# An antibody Fv against the IS66 family Orf2 protein

The starting design is an antibody Fv whose heavy-chain loops, including an aspartate-rich CDR-H3, gather around Arg-bearing segments of the target, the Orf2 protein of an IS66 family element. Its light chain sits alongside. All structures and outcomes here are model predictions, and experiments might show something different.

Target sequence: MITLPSGSRIWLVAGITDMRNGFNGLAARVQNVLNDDPFGGHLFIFRGRRGDMIKILWADEDGLCLFVKRLERGRFVWPGVSDGKIHLTPAQLAMLLEGLNWKHPQRVYQPGLRV

Starting design: VH: EVQLQQPGPVLVKPGASVRMSCKASGYTSKHVIFNWVKQSHGKSLEWIGIISFSDGQTKYNQKFKGKATLTVDTSSSTAYMELNSLTSEDSAVYYCTRDSDDDDDDYSLHYWGQGTSVTVSS VL: DVVLTQTPLSLPVNIGDQASISCKSTKSLENDDGKTFLDWYLQKPGQSPQLLIYLASNRASGVPDRFSGSGSGTDFTLKISRVEAEDLGVYYCFQTLEDFTFGSGTKLEIK

Here is the predicted structure of the unmutated complex.
């Protein structure tokens, strides 16, 4: 399980990312599409076209790290038509990783949900 | 075994719209990707776009933006394509395809429907 | 845009001949992680296309071993070691690196 370092910014990369990319391809996407530094100590989260897989890229003192999660059921909730990067709080990241809707805060009560 | 059912030939007038279906049967997960492909008479194949079955996100070939609209209905395991403002240039066979859904590295067109022939008569 | 140029456009053969089809790309089809994104499809007369080869050299399920794919970068080849009647049709290369495109096709036909 990924440990979320204190003080690191969490960036969700909007749009569909080609999940065939590994360390080099995702780092290149951070540099060339986002104009950001993949070695800057921040987390970059990418989702594939199928919606069931994310990759999180970050650097530590030894190099690049890549975390991959695939949901057995459901999909990761992602922004609609947009580009660029979106900041997530640690709470939003936790919701995202569980496949929850991180875009709308959880209410204190839930009106009549049905299966 | 995966099968993709597409409707038979359609004849339409210029300026009209057509909506064609691609009904998937056999094993189909909610994570599959549908593609649509155009084949004009005697010509090569053109990729139109993809749609994610899980959340309806799409990516279009720029040539077909504004011409084609892709949607899905997960309850019926059906993908749809609508073509608008039809002209004779749109007369073609339109295939739906899907991936194998077993690997995110696999962008290949593993399963093909039999195609829907669209004829735009002037 | 990535353009795939196939040669020849028409390939007349006798049954039992070896056949070789070229696909050349205007851009390398290898990504930054060393994977190559080229497929080969066969469309037999009156049928939908069917996948033969993926990732340049891997045979799809059920494809006979007389079909082989090779190549890297921008130059790719599909070979049929001994052509059979069921192999006749139009062969297409297809790239998925970006903006997915098909080659123009190569018709394999009897002399």
């Amino acid at each position: 399980m990924i440990t979320l370092p204190s003080g690191s910014r969490i960036w969700l990369v909007a749009g569909i990312t080609d999940m065939r990319n590994g360390f080099n391809g995702l780092a290149a996407r951070v540099q060339n599409v986002l104009n950001d530094d993949p070695f800057g100590g921040h987390l970059f989260i990418f989702r594939g076209r199928r919606g069931d897989m994310i990759k999180i890229l970050w650097a530590d003192e030894d190099g690049l790290c890549l975390f991959v999660k695939r949901l057995e059921r459901g999909r990761f909730v992602w922004p609609g038509v947009s580009d660029g990067k979106i900041h997530l709080t640690p709470a939003q990241l936790a919701m995202l990783l569980e496949g929850l809707n991180w875009k709308h805060p959880q209410r204190v009560y839930q009106p009549g949900l049905r299966v | 075994e995966v099968q993709l059912q597409q409707p038979g030939p359609v004849l339409v007038k210029p300026g009209a719209s057509v909506r064609m279906s691609c009904k998937a049967s056999g094993y189909t997960s909610k994570h599959v990707i549908f593609n649509w492909v155009k084949q004009s008479h005697g010509k090569s194949l053109e990729w139109i776009g993809i749609i994610s079955f899980s959340d309806g996100q799409t990516k279009y070939n720029q040539k077909f933006k504004g011409k084609a609209t892709l949607t899905v209905d997960t309850s019926s395991s059906t993908a749809y394509m609508e073509l608008n403002s039809l002209t004779s240039e749109d007369s073609a066979v339109y295939y739906c395809t899907r991936d194998s859904d077993d690997d995110d590295d696999d962008y290949s067109l593993h399963y093909w429907g039999q195609g829907t022939s669209v004829t735009v008569s002037s | 845009d990535v353009v795939l140029t196939q040669t020849p456009l028409s390939l007349p053969v006798n049954i039992g001949d070896q056949a070789s089809i070229s696909c050349k790309s205007t851009k390398s089809l290898e990504n930054d992680d060393g994977k190559t994104f080229l497929d080969w499809y066969l469309q037999k007369p009156g049928q939908s296309p069917q996948l033969l080869i993926y990732l340049a050299s891997n045979r799809a399920s059920g494809v006979p071993d007389r079909f082989s794919g090779s190549g890297s970068g921008t130059d790719f080849t599909l070979k049929i070691s001994r052509v059979e009647a069921e192999d006749l049709g139009v062969y297409y290369c297809f790239q998925t690196l970006e903006d997915f495109t098909f080659g123009s096709g190569t018709k394999l036909e009897i002399k």

Numbering is sequential along each chain. Binder residues are marked heavy or light, and each trial modifies the best design so far.

## CDR-H3, CDR-H1 and CDR-L1

Problem 1. Heavy Asp99 forms salt bridges with target Arg49 and Arg50, and the heavy Asp103 backbone hydrogen-bonds to Arg50. Is predicted binding worse or better with heavy Asp99Ser and Asp103Leu?

Solution. Worse, and the model cannot place the binder reliably. Removing negative charge beside these arginines is a plausible cause, though neither substitution is tested alone.

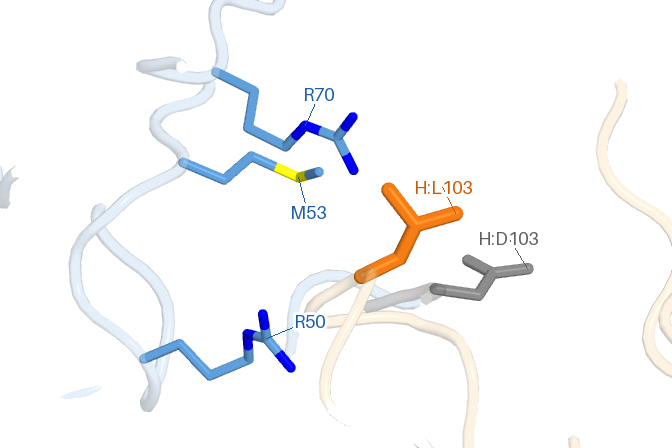
Heavy Asp103Leu near target Arg50, Met53 and Arg70, with the old side chain gray, the new one orange and target residues blue. Dashes in these pictures mark polar contacts in a single prediction; the text goes by what most predictions agree on, which may be fewer bonds.

Problem 2. Light Asn31 grazes target Arg20. If we introduce light Asn31Tyr, should we expect improvement?

Solution. No, expect a steep decline, with no dependable pose. The larger ring may not fit this version of the interface.

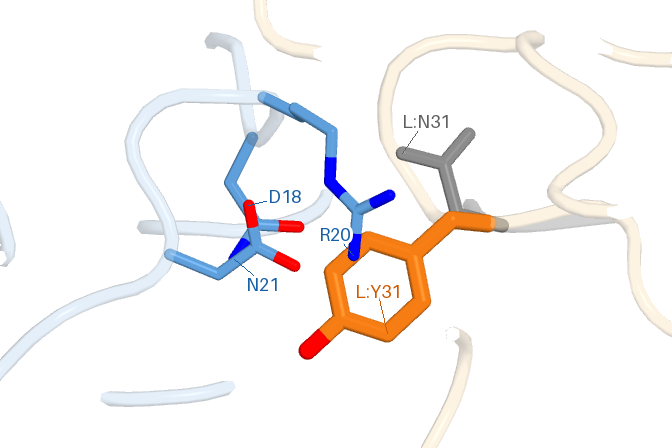
Light Asn31Tyr, overlaid on the earlier pose, near target Asp18, Arg20 and Asn21.

Problem 3. Heavy Asp105 rests against target Arg20, which light Asn31 brushes. After heavy Asp105Glu and light Asn31Lys, how well should the design bind?

Solution. Probably less well than before, and its placement is uncertain. Lysine might repel Arg20, or the longer glutamate might fit poorly.

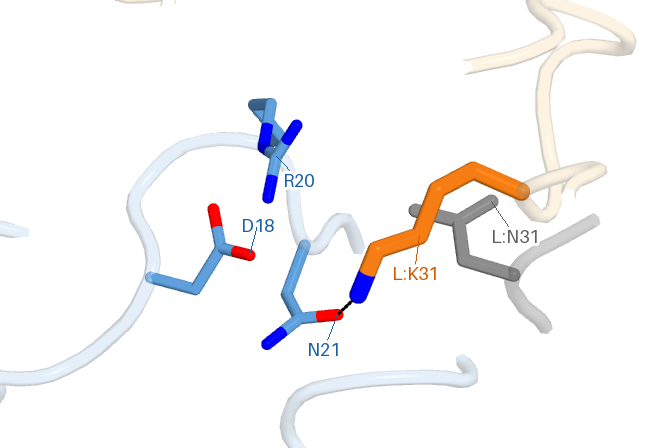
Light Asn31Lys near target Asp18, Arg20 and Asn21.

Problem 4. Heavy Ile33 packs against target Arg49 and Arg50, while heavy Asp102 skims Arg50 and Arg70. Before we order heavy Ile33Val and Asp102Tyr, do they hurt predicted binding?

Solution. No, they help, and both are carried forward. The new residues keep the old contacts, and heavy Asp55 gains a salt bridge to target Arg75. The loops may settle more closely, but neither substitution can claim the credit.

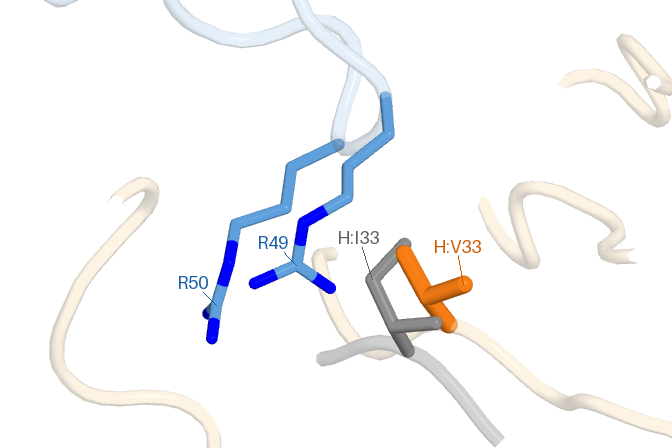
Heavy Ile33Val beside target Arg49 and Arg50.

## Around target Arg49 and Gly22

Problem 5. Heavy Ser52 and light Asp33 hydrogen-bond to the backbone of target Arg49 and Gly22, respectively; heavy Tyr102 grazes Arg50 and Arg70. Do heavy Ser52Arg, heavy Tyr102Asn and light Asp33Gly favour or disfavour binding?

Solution. They are predicted to disfavour it strongly, leaving no reliable pose. Adding arginine among target arginines is one suspect.

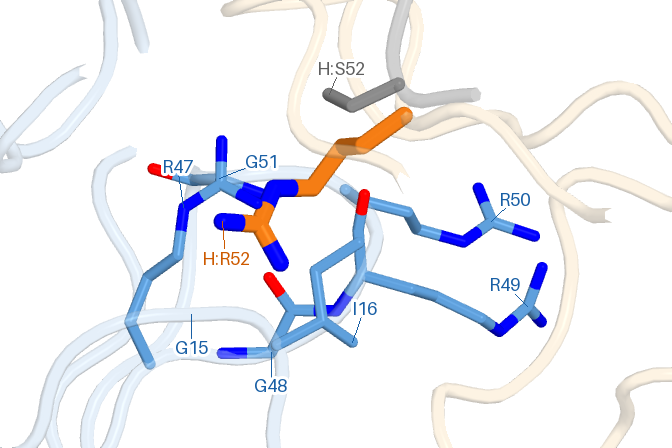
Heavy Ser52Arg, overlaid on the earlier pose, near target Arg47, Arg49 and Arg50.

Problem 6. Heavy Asp99 pairs with target Arg49 and Arg50, heavy Asp105 touches Arg20, and light Asp33 bonds to the Gly22 backbone. What is the expected consequence of heavy Asp99Ile, heavy Asp105Gly and light Asp33His?

Solution. Greatly reduced predicted binding, without a settled placement. Stripping acids from a binder facing a basic surface probably weakens the attraction.

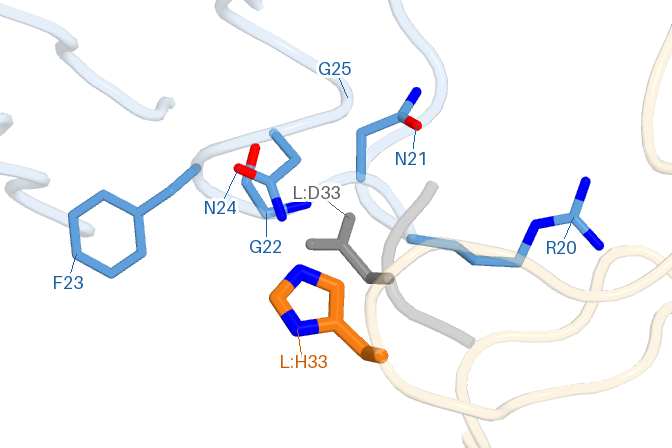
Light Asp33His, overlaid on the earlier pose, near target Asn21, Gly22 and Asn24.

## The target's Ile16 to Arg20 loop

Problem 7. Heavy Thr58 brushes target Ile16, and heavy Tyr107 packs against Asp18, Arg20 and Arg49. Is predicted binding worse or better with heavy Thr58Asn and Tyr107Arg?

Solution. Much worse, with no trustworthy pose. Replacing a ring between arginines with another positive charge is the likelier cause.

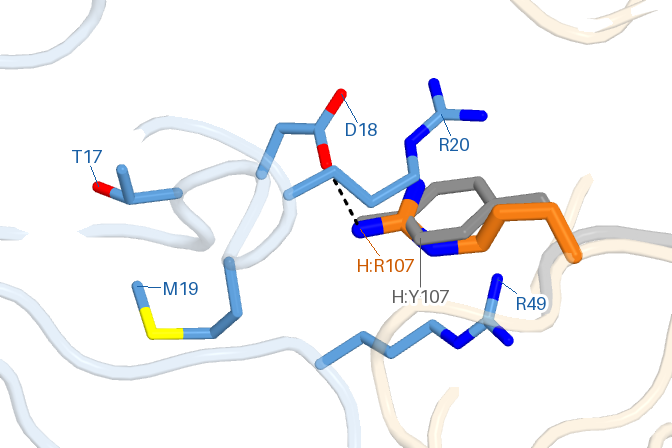
Heavy Tyr107Arg near target Asp18, Arg20 and Arg49.

Problem 8. Heavy Gln57 touches target Ile16 and hydrogen-bonds to the Pro79 backbone. Light Asn31 grazes Arg20, and light Phe100 has no lasting target contact. Should we expect improvement from heavy Gln57Ile, light Asn31Tyr and light Phe100Tyr?

Solution. Yes, improvement is expected, and all are kept. Light Tyr31 packs against and hydrogen-bonds to target Asp18 and Arg20. Heavy Ile57 lightly meets Gly15, Ile16, Arg47, Trp78 and Pro79, a mostly nonpolar patch, while light Tyr100 makes no steady contact. Heavy Asp104 gains a salt bridge to target Arg70, and light Asp32 loses its packing on Asn24.

Light Asn31Tyr alone fares badly in trial 2, so its value apparently depends on the surrounding substitutions.

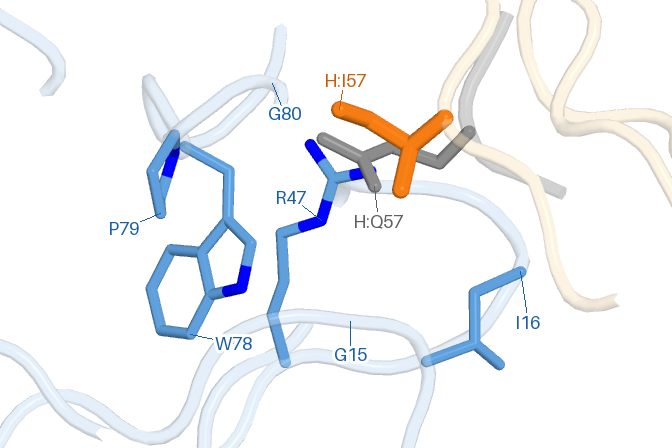
Heavy Gln57Ile near target Ile16, Arg47, Trp78 and Pro79.

Problem 9. The heavy Asp101 backbone bonds to target Arg50. Heavy Tyr107 hydrogen-bonds to Asp18 and packs against Arg20 and Arg49, and light Asp32 skims Asn24 and Gly25. After heavy Asp101Glu, heavy Tyr107Asn and light Asp32Tyr, how well should the design bind?

Solution. Probably far less well, and no clear pose emerges. As in trial 7, losing the heavy Tyr107 ring is suspect but not isolated.

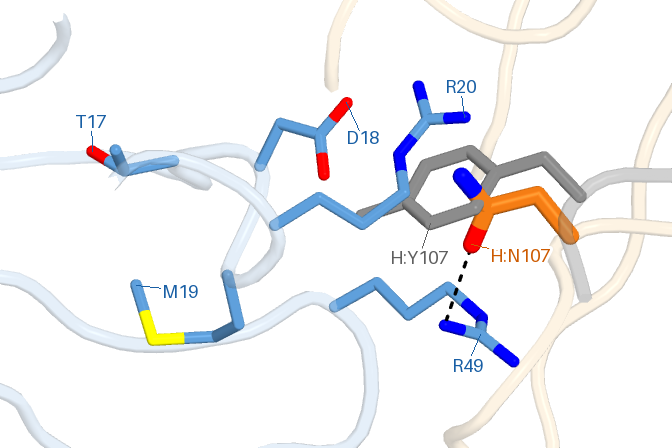
Heavy Tyr107Asn near target Asp18, Arg20 and Arg49.

## The target's Arg47 to Arg50 segment and Arg20

Problem 10. Heavy Ser52 hydrogen-bonds to the target Arg49 backbone. Before we order heavy Ser52Arg alone, does it hurt predicted binding?

Solution. Yes, it suffers badly, and the placement becomes unreliable. A long cation probably crowds this spot and repels nearby arginines, which could also account for trial 5.

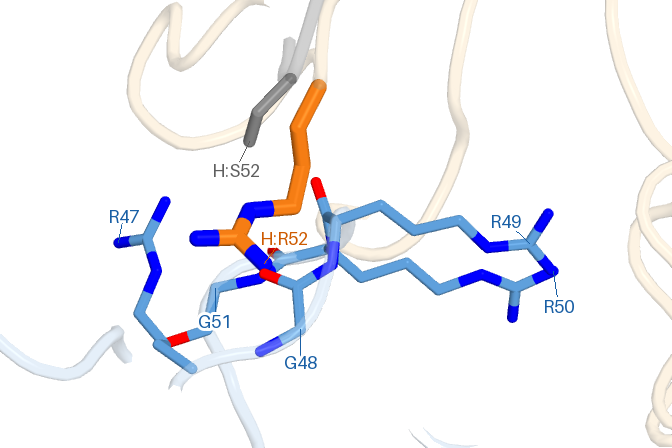
Heavy Ser52Arg, overlaid on the earlier pose, beside target Arg47 to Gly51.

Problem 11. Heavy Tyr102 grazes target Arg50, and the heavy Asp106 backbone bonds to Arg49. Light Thr96 bonds to Arg20 through backbone and side chain. Do heavy Tyr102Ser, heavy Asp106Thr and light Thr96Gly favour or disfavour binding?

Solution. They strongly disfavour it in the model. Heavy Ser102 and Thr106 make no steady contact, and light Gly96 keeps only the backbone bond. Heavy Asp104 loses target Met53 and Arg70, light Tyr31 loses its Arg20 hydrogen bond, and heavy Lys59 approaches the like-charged target Arg29. The whole interface seems to shift.

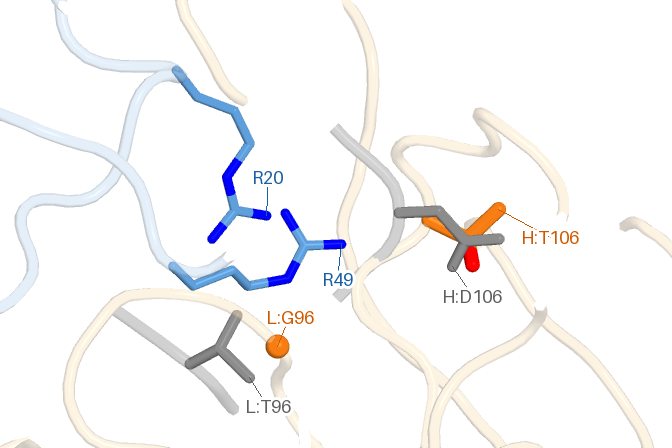
Light Thr96Gly and heavy Asp106Thr with target Arg20 and Arg49.

Problem 12. Heavy Ser52 bonds to the target Arg49 backbone. Heavy Asp104 pairs with Arg70, packs against Met53, bonds to Arg49 through its backbone and lies near the like-charged target Asp52. What is the expected consequence of heavy Ser52Gln and Asp104Tyr?

Solution. Sharply reduced predicted binding, with no firm pose. Crowding at heavy 52 or the missing salt bridge could outweigh any relief of repulsion.

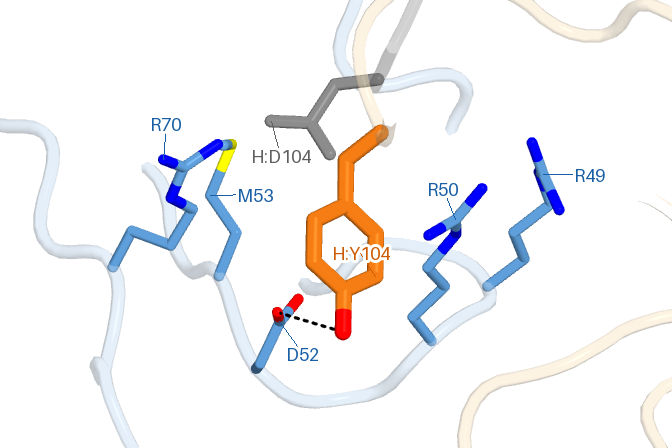
Heavy Asp104Tyr near target Arg50, Asp52, Met53 and Arg70.

## CDR-H2 and the light-chain loops

Problem 13. Heavy Ile57 lightly touches target Gly15, Ile16, Arg47, Trp78 and Pro79. Is predicted binding worse or better with heavy Ile57Asp?

Solution. Far worse, and the model finds no convincing placement. Despite Arg47, this largely nonpolar patch probably cannot repay the cost of taking water away from a carboxylate.

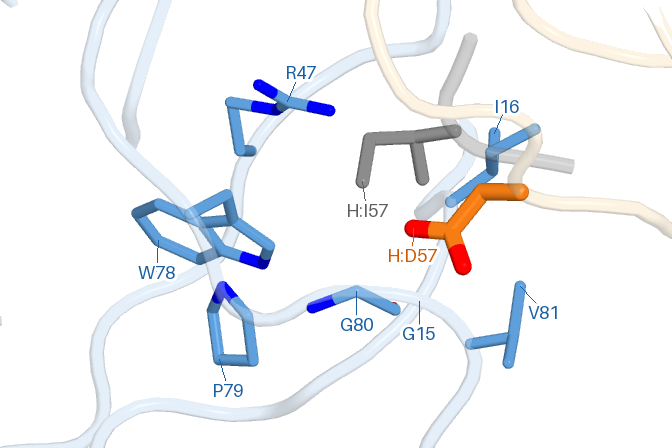
Heavy Ile57Asp near target Ile16, Arg47, Trp78 and Pro79.

Problem 14. Heavy Ile57 skims that same patch, and light Tyr31 packs and hydrogen-bonds with target Asp18 and Arg20. Should we expect improvement from heavy Ile57Tyr and light Tyr31Asp?

Solution. No, expect no meaningful change, so neither is kept. Heavy Tyr57 packs against target Ile16 and Arg49, while light Asp31 only grazes Arg20. Elsewhere, heavy Asp103 trades its Arg50 backbone bond for an Arg70 salt bridge, and heavy Asp55 loses its Arg75 pairing. Gains and losses may cancel.

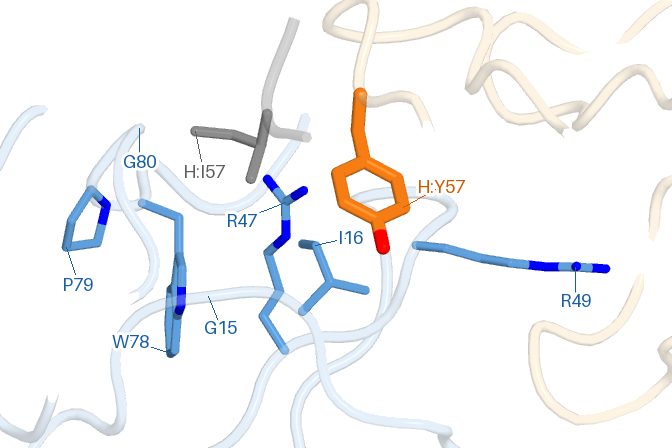
Heavy Ile57Tyr near target Ile16, Arg49 and Trp78.

Problem 15. Heavy Asp55 forms salt bridges with target Arg47 and Arg75, light Tyr31 engages Asp18 and Arg20, and light Lys35 has no steady contact. After heavy Asp55Asn, light Tyr31Glu and light Lys35Asn, how well should the design bind?

Solution. Probably much less well, with no dependable pose. Since an acid at light 31 is tolerated in trial 14, neutralising heavy Asp55 is the stronger suspect.

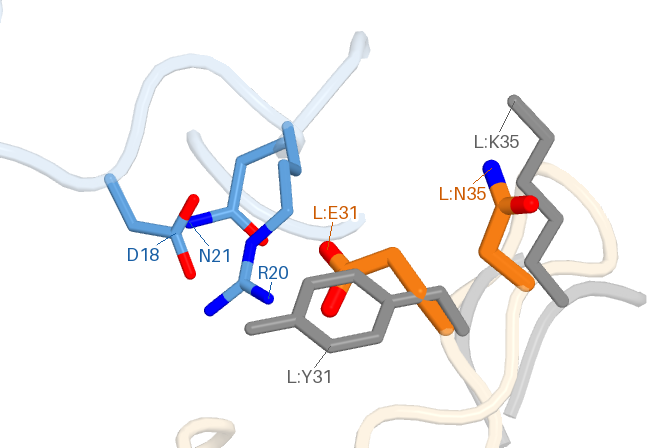
Light Tyr31Glu and Lys35Asn, overlaid on the earlier pose, with target Asp18, Arg20 and Asn21.

Problem 16. The heavy Asp106 backbone bonds to target Arg49, light Tyr31 engages Asp18 and Arg20, and light Phe37 packs against Arg20. Before we order heavy Asp106Gly, light Tyr31Ser and light Phe37Trp, do they hurt predicted binding?

Solution. Yes, it suffers, and they are dropped. Heavy Gly106 and light Trp37 preserve the old contacts, but light Ser31 has no steady contact and heavy Asp104 leaves target Met53 and Asp52. Losing the tyrosine with nothing to compensate may contribute.

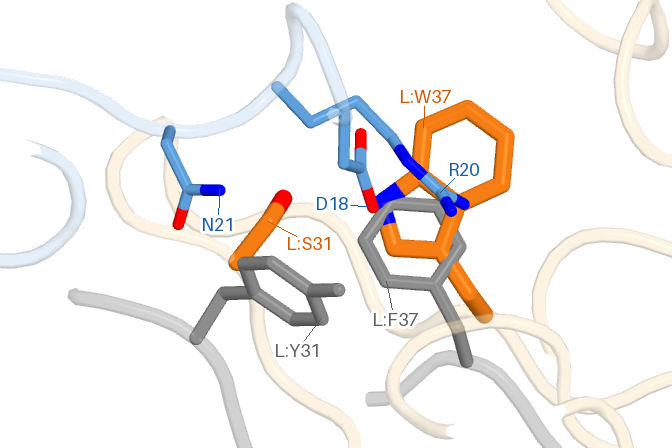
Light Tyr31Ser and Phe37Trp near target Asp18, Arg20 and Asn21.

Problem 17. Light Leu97 grazes target Arg20. Does light Leu97Glu favour or disfavour binding?

Solution. It is predicted to favour binding and is kept. Light Glu97 still only brushes Arg20, so direct contacts do not explain the gain; longer-range attraction might.

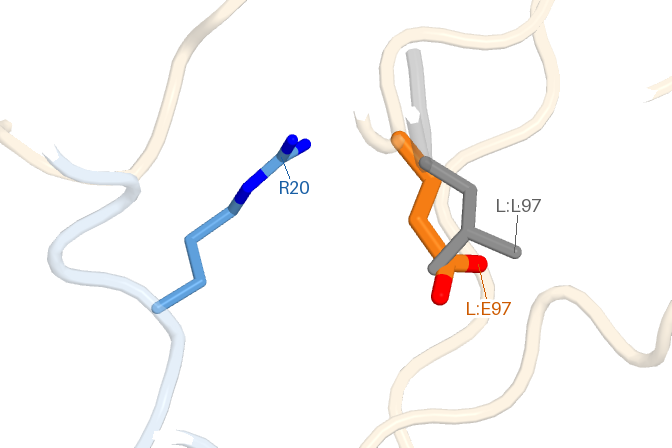
Light Leu97Glu near target Arg20.

## What the target wants

The overall best design comes from trial 17 and carries heavy Ile33Val, Gln57Ile and Asp102Tyr with light Asn31Tyr, Leu97Glu and Phe100Tyr. Its modelled interface is confident, and it is predicted to bind far better than the start.

Final design: VH: EVQLQQPGPVLVKPGASVRMSCKASGYTSKHVVFNWVKQSHGKSLEWIGIISFSDGITKYNQKFKGKATLTVDTSSSTAYMELNSLTSEDSAVYYCTRDSDYDDDDYSLHYWGQGTSVTVSS VL: DVVLTQTPLSLPVNIGDQASISCKSTKSLEYDDGKTFLDWYLQKPGQSPQLLIYLASNRASGVPDRFSGSGSGTDFTLKISRVEAEDLGVYYCFQTEEDYTFGSGTKLEIK

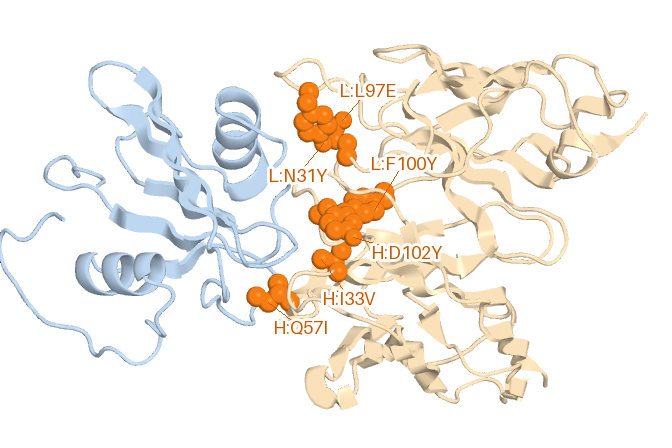
The whole final complex, with the target pale blue, the binder pale orange and side chains that differ from the start as orange spheres.

The predictions favour acids facing the target's arginines: heavy Asp55 at Arg47 and Arg75, heavy Asp99 at Arg49 and Arg50, and heavy Asp104 at Arg50 and Arg70. Around target Asp18 and Arg20, they favour the rings of heavy Tyr107 and light Phe37, the hydroxyl of light Thr96 and an acid at light 97. Light Tyr31 adds contacts there, but only in a suitable background.

Heavy 52 appears to need a small hydrogen-bonding side chain, and heavy 57 an uncharged one that can pack against target Ile16. The predictions argue against aspartate at heavy 57 and arginine at heavy 52. Less certainly, because those substitutions come in groups, they also argue against replacing heavy Tyr107 or removing the salt-bridging acids.